# Design review: a nanobody against the nitrite reductase small subunit

The starting design is a 119-residue nanobody (VHH) modeled against a patch of strands and loops on the small subunit of nitrite reductase (NAD(P)H) from Paenibacillus. Every structure and outcome here is computed, and none is measured.

Target sequence: MQATDMEGYQQIGRTADFPRRLGKTVRIGTIELAVFQTTEGEIFALENRTPHPKGGTLAEAIVSGRSIYCPMRDLKIDLASGRVQEPDTGRAQVYPVTVEGGQVYVKVKT

Starting nanobody: QVQLVESGGGLVQAGGSLRLSCTASGRISDDYLMAWFRQAPGKEREFLATVQWGDGDTYYMDSVKGRFTISRDKGKNTVYLQMDSLKPEDTAVYYCTAVNLGDVSKKYWGQGTQVTVSS

Predicted structure:
């Protein structure tokens, strides 16, 4: 792992620390993330806030394929892009994730 | 097409317990997420808990965690909400929902059942 390739990345745990059907909240400074692992083992990190105008947390969303369903706001969201499935609108902020040797890193702004 | 009918609501004193039932007509496939919501007068509808029909995995909002238990019985085509340590703030109409996670346009609501918690 080269230092320049990992600039801005923070270690948030191991892949085994993240459940496969549910999100897990991770805090890095003032940023609160919802981290999801799919049944295929992919890991995604989103801001822990729904893109719905009324807000709310996203970590309680249920993983289905490469999407999540948020029952609080009735939104289906693509994990890779953060886009809300039509006819609903919105986009959740997605943070880059890298897995190295079973360790999970997320890139957060400064 | 799925129809949901809630039952088990009523009047109970603070500290008491109630068990709500939600019986589905029609087949509930393993893709479905079952949930309970409630709505108190003058307030927005509040999400409480989910159970995945297929494997029984559950999730609870902090407001009810430790006091409410969601479960399902595939043989009876029924979802339950066991409510313990009830408070006057729990007074609301409680709704059961079913959403197909593969096709979220397939979403169904029950008619609701009133729970009233007296102090």
């Amino acid at each position: 792992m080269q230092a320049t390739d990992m600039e801005g990345y923070q270690q948030i745990g191991r892949t085994a620390d993240f459940p496969r059907r549910l999100g897990k909240t991770v805090r890095i400074g003032t940023i609160e993330l919802a981290v999801f692992q799919t049944t295929e083992g992919e890991i995604f990190a989103l801001e822990n806030r729904t893109p719905h105008p009324k807000g709310g947390t996203l970590a309680e969303a249920i993983v289905s394929g490469r999407s999540i369903y948020c029952p609080m706001r009735d939104l289906k969201i693509d994990l890779a892009s953060g886009r809300v499935q039509e006819p609903d609108t919105g986009r959740a902020q997605v943070y880059p994730v890298t897995v190295e040797g079973g360790q999970v890193y997320v890139k957060v702004k400064t | 097409q799925v129809q949901l009918v809630e039952s088990g609501g009523g009047l109970v004193q603070a500290g008491g317990s109630l068990r709500l039932s939600c019986t589905a007509s029609g087949r509930i496939s393993d893709d479905y997420l079952m949930a309970w919501f409630r709505q108190a007068p003058g307030k927005e509808r509040e999400f409480l808990a989910t159970v995945q029909w297929g494997d029984g995995d559950t999730y609870y909002m902090d407001s009810v965690k430790g006091r409410f238990t969601i479960s399902r019985d595939k043989g009876k085509n029924t979802v339950y909400l066991q409510m313990d340590s009830l408070k006057p703030e729990d007074t609301a109409v409680y709704y059961c929902t079913a959403v197909n996670l593969g096709d979220v346009s397939k979403k169904y609501w029950g008619q609701g059942t009133q729970v009233t918690v007296s102090s």

Numbering runs sequentially along each chain, without an antibody scheme. Residues belong to the binder unless marked as the target's.

L33 in CDR1 and V99, L101 and V104 in CDR3 gather around target Y69. Framework F47 covers target P71 and M72, while in CDR2, T50 meets target P71, Y59 rests against target E60 and Q52 hydrogen-bonds to target R21. Salt bridges join E44 to target K54, D55 to target R21 and K107 to target D74. This design is the first lead.

## Y59V, V99L and L101R

These replacements affect Y59, beside target E60, and V99 and L101, both against target Y69. In their presence, predicted binding is greatly diminished, and they are dropped. The variant has no reliable placement. Removing a ring and bringing charge into a nonpolar cluster could both hurt, but the effects cannot be separated.

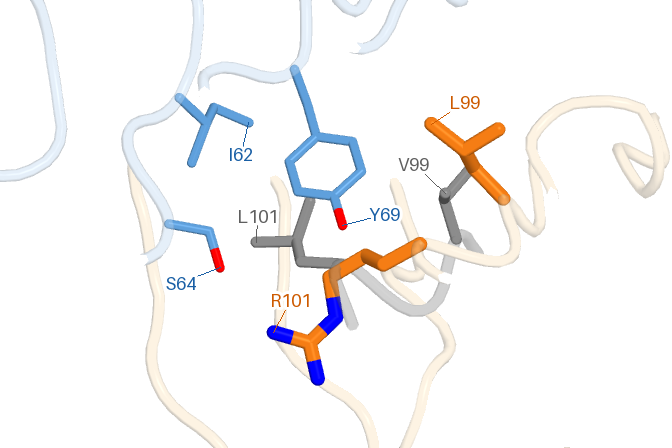
L101R and V99L are shown with target I62, S64 and Y69, with old side chains in gray, new ones in orange and target residues in blue. The close-ups each come from a single predicted structure, whose polar contacts are dashed; the text goes by what most predictions agree on, which may be fewer bonds.

## G102L

G102 in CDR3 only grazes target K76. Following its replacement with leucine, the nanobody is predicted to bind about as strongly as before, and the current lead stays. L102 brushes target S64 and K76, probably burying too little surface to matter.

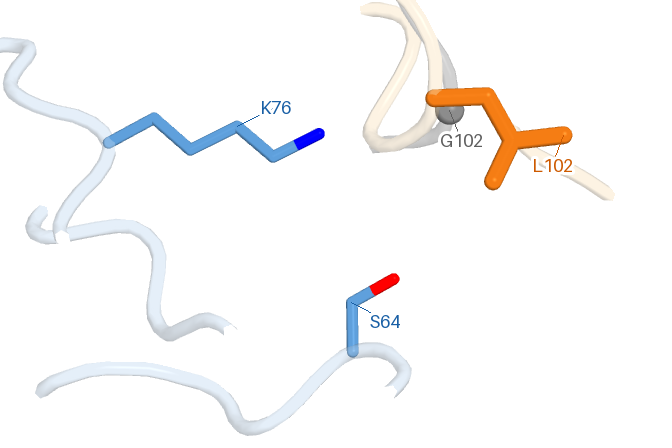
G102L is shown with target S64 and K76.

## V99L

V99, which lies against target Y69, is lengthened by one carbon. With this as the only modification, predicted affinity falls sharply, so valine stays. No dependable binding geometry emerges. Since both residues are nonpolar, the likely problem is size or shape.

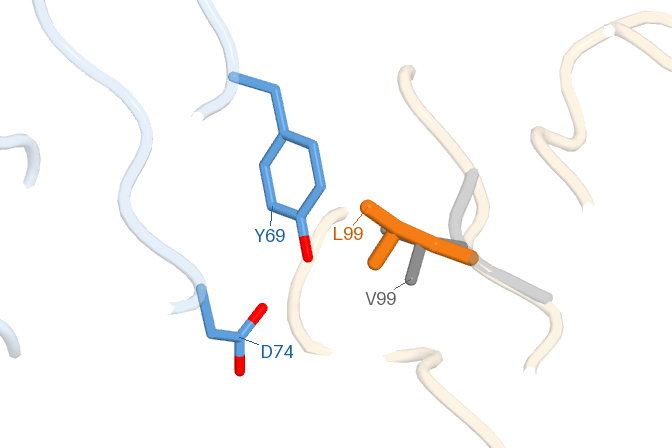
V99L is shown with target Y69 and D74.

## L33F, T50I and K107R

L33 touches target I62 and Y69, T50 meets target P71, and K107 pairs with target D74. In silico, enlarging all three should lower affinity, and the set is discarded. The placement is too uncertain to read contacts from. Arginine keeps the positive charge, so crowding is a more plausible cause than lost attraction.

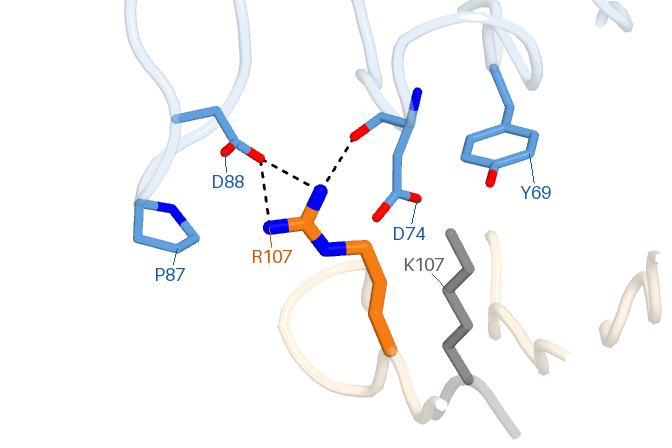
K107R is shown with target Y69, D74, P87 and D88.

## T50Q, D55N and K107H

This variant alters T50, beside target P71, along with D55 and K107, the charged partners of target R21 and D74. When it is modeled, the complex is severely destabilized, and the current lead stands. No clear arrangement is found. Asparagine is neutral and histidine mostly so, which would probably cost both salt bridges.

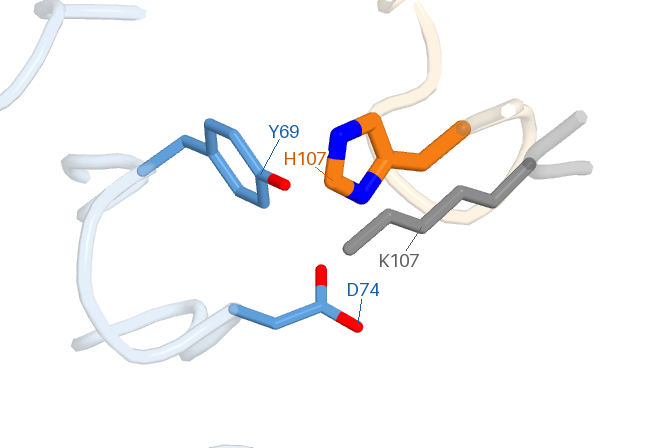
K107H is shown with target Y69 and D74.

## Q52E, L101F and K107R

Q52 hydrogen-bonds to target R21, and K107 pairs with target D74. L101 leans on target Y69 and makes a backbone hydrogen bond to target K76. With these replacements present, predicted binding is much weaker, and none is kept. The model cannot place the variant with confidence, leaving the cause open, although a rigid ring at 101 may fit poorly.

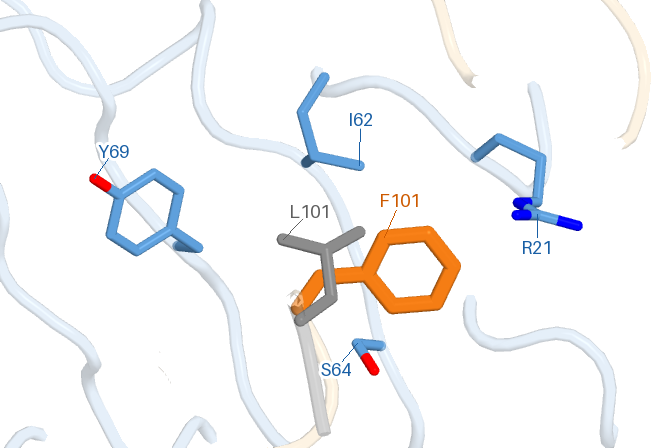
L101F is shown with target R21, I62, S64 and Y69, with the variant laid onto the earlier design's pose.

## L101I

L101, against target Y69, is exchanged for its isomer. Following this replacement, the nanobody is expected to bind more weakly, so leucine stays. The new contacts are uncertain. Isoleucine has the same volume but branches nearer the backbone, which suggests that shape matters here.

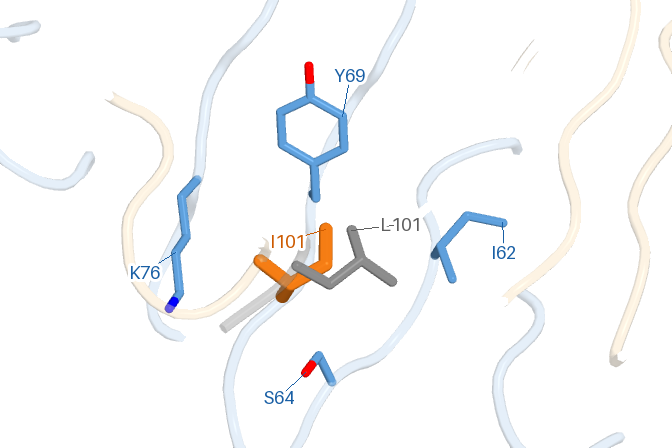
L101I is shown with target I62, S64, Y69 and K76.

## T50V, G102S and K107S

The binder is modified at T50, beside target P71, at G102, near target K76, and at K107, opposite target D74. Its predicted affinity drops steeply, and the current lead is retained. There is no trustworthy structure to inspect. Serine cannot form lysine's salt bridge, a plausible cause, though the other replacements may contribute.

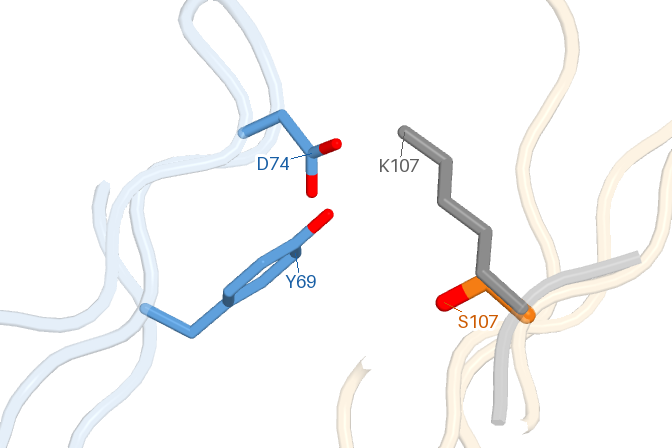
K107S is shown with target Y69 and D74, with the variant laid onto the earlier design's pose.

## D31N, Q52F and D57V

D31 in CDR1 has no lasting contact, while in CDR2, Q52 hydrogen-bonds to target R21 and D57 skims the same residue. In silico, these replacements should leave affinity about the same, and they are not adopted.

F52 now lies against target R21, and N31 and V57 have no regular partner. K107 gains a hydrogen bond to target Y69 but loses its close packing with target D74. The gains and losses may simply cancel.

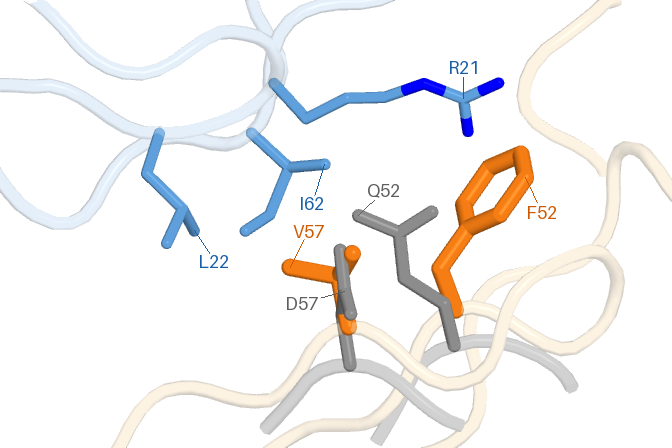
Q52F and D57V are shown with target R21, L22 and I62.

## Q52L, T58A and S105T

Q52 hydrogen-bonds to target R21, whereas T58 in CDR2 and S105 in CDR3 make no consistent contact. When the replacements are modeled, the complex is stabilized, and this variant becomes the current lead.

L52 rests against target R21, T105 brushes target P87 and A58 remains unengaged. Y59 shifts from target E60 to target I62, and L33 loses target Y69. Leucine may suit the nonpolar stem of the arginine, but phenylalanine made that contact too without a net gain, and no single replacement can take the credit.

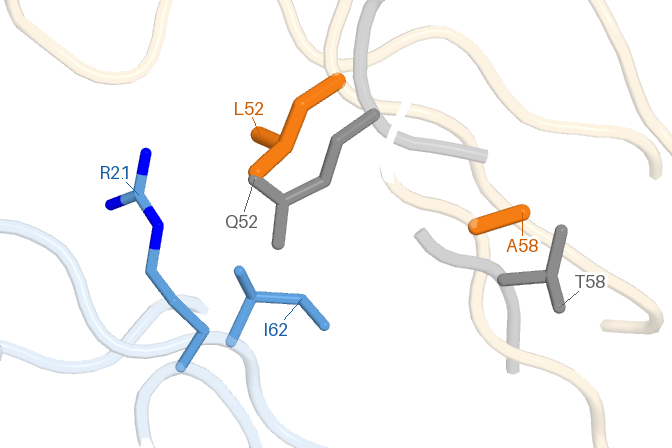
Q52L and T58A are shown with target R21 and I62.

## L33K, L52T and K107N

In the current lead, L33 touches target I62, L52 meets target R21 and K107 pairs with target D74. In the presence of these polar replacements, modeled binding appears diminished, and they are dropped.

The nanobody sits differently. K33 takes over the salt bridge to target D74 and lies against target P71, hydrogen-bonding to its backbone. N107 moves to target L22, and T52 disengages. The relocated charge pair apparently does not make up for the original arrangement.

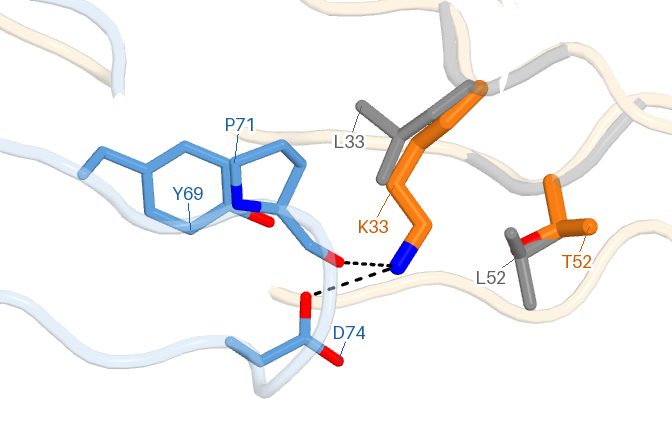
L33K and L52T are shown with target Y69, P71 and D74, with the old binder laid onto the new pose.

## D57S, G102L and V104W

D57 has no stable contact in the current lead, G102 grazes target K76, and V104 lies against target Y69 and K76. Following these replacements, the nanobody is predicted to bind more strongly, and all three are carried forward.

S57 settles against target L22, W104 keeps valine's partners and L102 skims target S64. L33, F47 and T50 pick up target Y69, E60 and P71 respectively, while Y59 loses target L22 and I62, and L101 its packing with target S64. G102L alone was neutral earlier, so the serine or the broader tryptophan seems the likelier contributor.

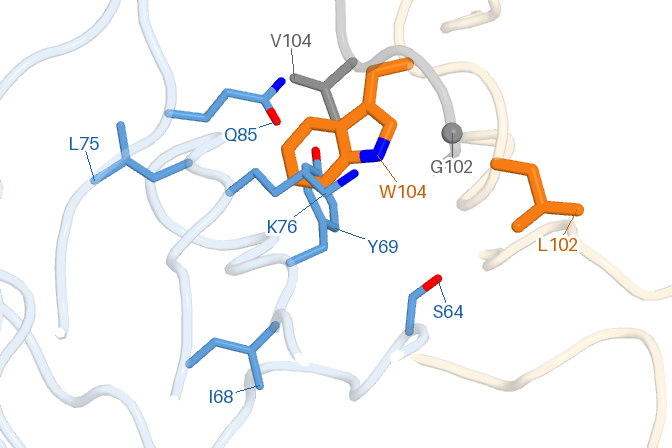
V104W and G102L are shown with target S64, I68, Y69, L75, K76 and Q85.

## K107Y

K107 lies against target D74 and forms a salt bridge with it. Tyrosine is the sole modification, and computed affinity falls a long way, so lysine stays. No convincing placement remains. A bulky neutral ring is probably a poor substitute for a flexible cation facing a carboxylate.

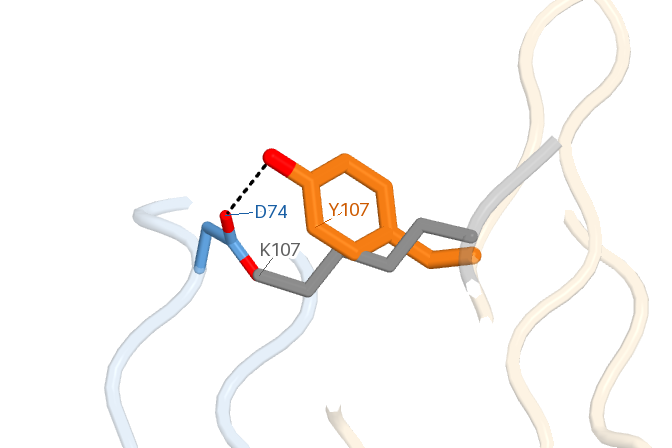
K107Y is shown with target D74.

## W104P

W104 in CDR3 spans target Y69 and K76. In silico, replacing it with proline should raise affinity, and this variant becomes the current lead.

P104 keeps only target Y69, while K107 gains a hydrogen bond to the backbone of target P71. E44 loses its contact and salt bridge with target K54, and L101 its backbone hydrogen bond to target S64. Contacts alone do not explain the gain. Proline may restrain CDR3 in a shape that positions K107 well.

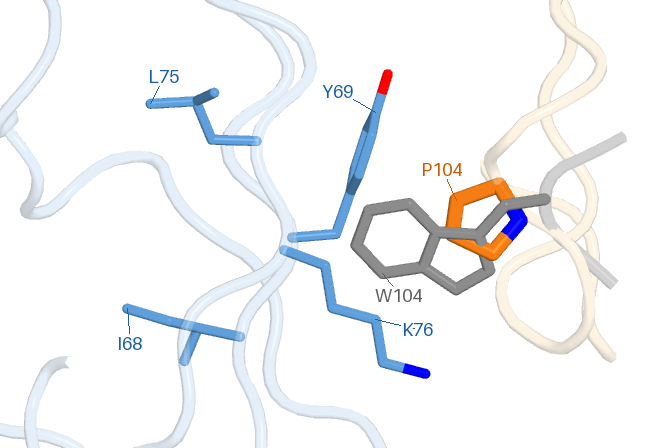
W104P is shown with target I68, Y69, L75 and K76.

## L33F, T50I and S57G

L33 touches target I62 and Y69, T50 meets target P71, and S57 rests on target L22. When these replacements are modeled, the complex is destabilized, and the current lead stays.

F33 extends to target P71, I50 shifts to target I62 and G57 only brushes target L22. L52 and L101 gain contacts, but K107 loses its hydrogen bond to target P71 and its packing with target D74. The added bulk may nudge the lysine out of position.

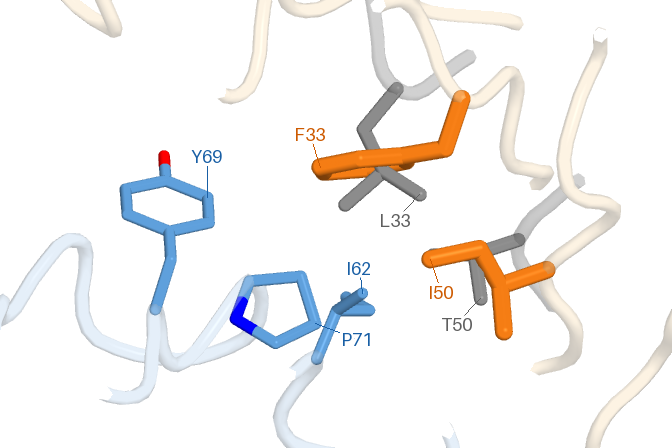
L33F and T50I are shown with target I62, Y69 and P71.

## L52F, V99L and K107A

L52 lies against target R21 and I62, V99 meets target Y69, and K107 engages target P71 and D74. With these replacements present, predicted binding is drastically reduced, and all are rejected. The binding geometry is unresolved. V99L was already damaging alone, and alanine cannot form the salt bridge, so the loss says little about F52.

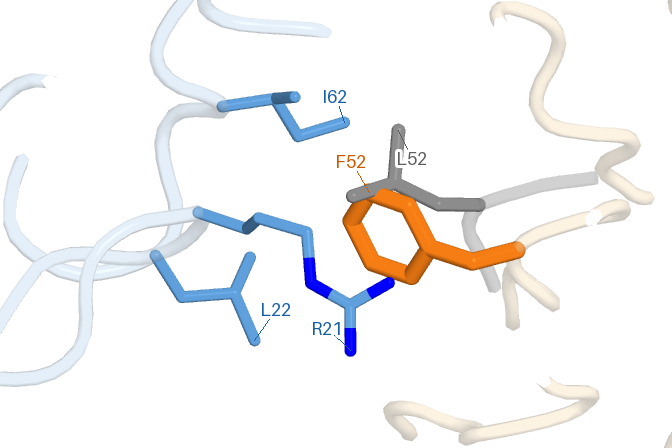
L52F is shown with target R21, L22 and I62.

## S57H, Y59N and V99T

S57 touches target L22, Y59 covers target A59 and E60, and V99 meets target Y69. Following these replacements, the nanobody is expected to bind more weakly, and the current lead holds.

H57 only skims target L22. N59 keeps target E60 and hydrogen-bonds to its backbone, and T99 stays against target Y69. Contacts with target K54 and K76 return, but K107 loses its bond to target P71. Less aromatic surface and a hydroxyl in the nonpolar cluster may outweigh the gains.

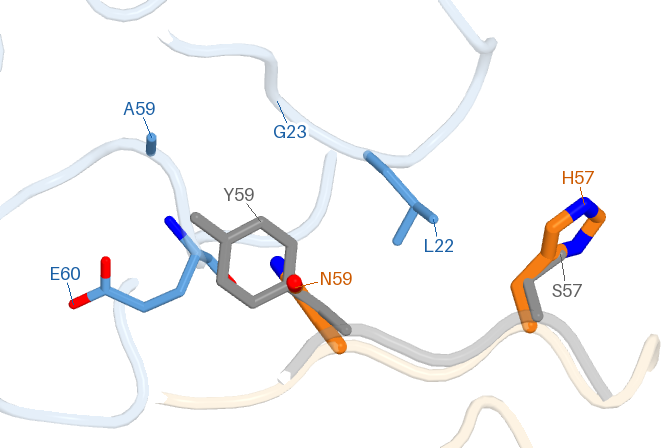
Y59N and S57H are shown with target L22, G23, A59 and E60.

## V99I

The binder is modified at V99, against target Y69, by adding a carbon while keeping the branch point. Predicted affinity falls markedly, and valine is retained.

I99 still meets target Y69, but L33 loses that ring, and both T50's contact and K107's hydrogen bond with target P71 disappear. New contacts at E44 and L101 do not compensate. Together with V99L, this suggests there is no room for a residue larger than valine.

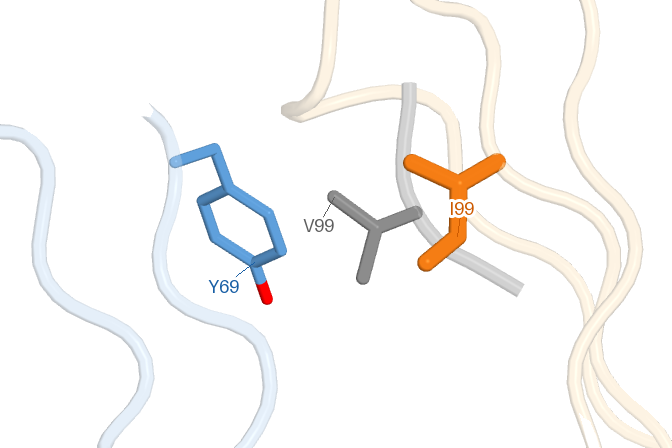
V99I is shown with target Y69.

## S57D

S57, which rests against target L22, reverts to its original aspartate. When this is modeled, the complex is destabilized, so serine stays. D57 makes only glancing contact with target L22, although P104 gains target K76. This isolates a benefit of serine over aspartate, probably because a carboxylate is costly to bury beside a leucine.

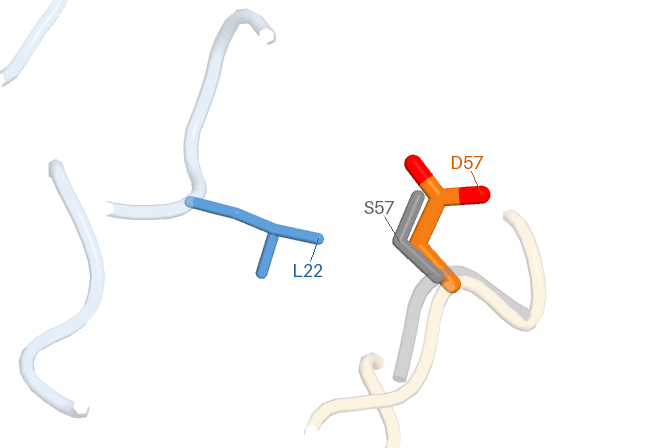
S57D is shown with target L22.

## Q52L, D57S, T58A, G102L, V104P and S105T together

The best design overall is the lead established by W104P. It carries these six replacements, has a confidently modeled interface and is predicted to bind far better than the starting nanobody.

Final sequence: QVQLVESGGGLVQAGGSLRLSCTASGRISDDYLMAWFRQAPGKEREFLATVLWGDGSAYYMDSVKGRFTISRDKGKNTVYLQMDSLKPEDTAVYYCTAVNLLDPTKKYWGQGTQVTVSS

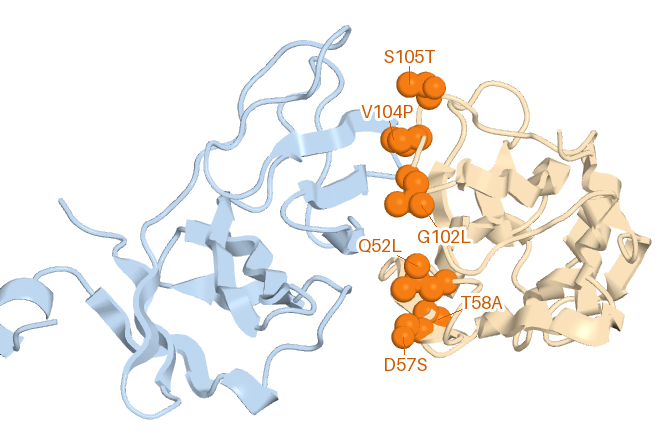
The whole final complex is shown with the target in pale blue, the binder in pale orange and side chains that differ from the start as orange spheres.

## What this target wants from a binder

The predictions favor a closely fitted nonpolar cluster around target Y69, made of L33, V99, L101 and P104. Single replacements show that valine is preferred to leucine or isoleucine at 99, leucine to isoleucine at 101, and proline to tryptophan at 104.

They also favor lysine at 107, reaching target D74 and the backbone of target P71. Every variant that replaces it fares worse, even with arginine, although only tyrosine is tested alone.

Around this core, F47 and T50 cover target P71, F47 and M61 meet target E60 and M72, and Y59 lies over target A59 and E60. The favored CDR2 puts a small neutral serine at 57 against target L22 and, on less direct evidence, leucine at 52 against target R21 and I62. Position 102 accepts glycine or leucine, and the salt bridge to target K54 appears dispensable.

The predictions argue against extra bulk at 99, enlarging 33 and 50 together, aspartate at 57 and giving up K107. New contacts elsewhere are no assurance of better predicted binding when the fit around target Y69, P71 and D74 is disturbed.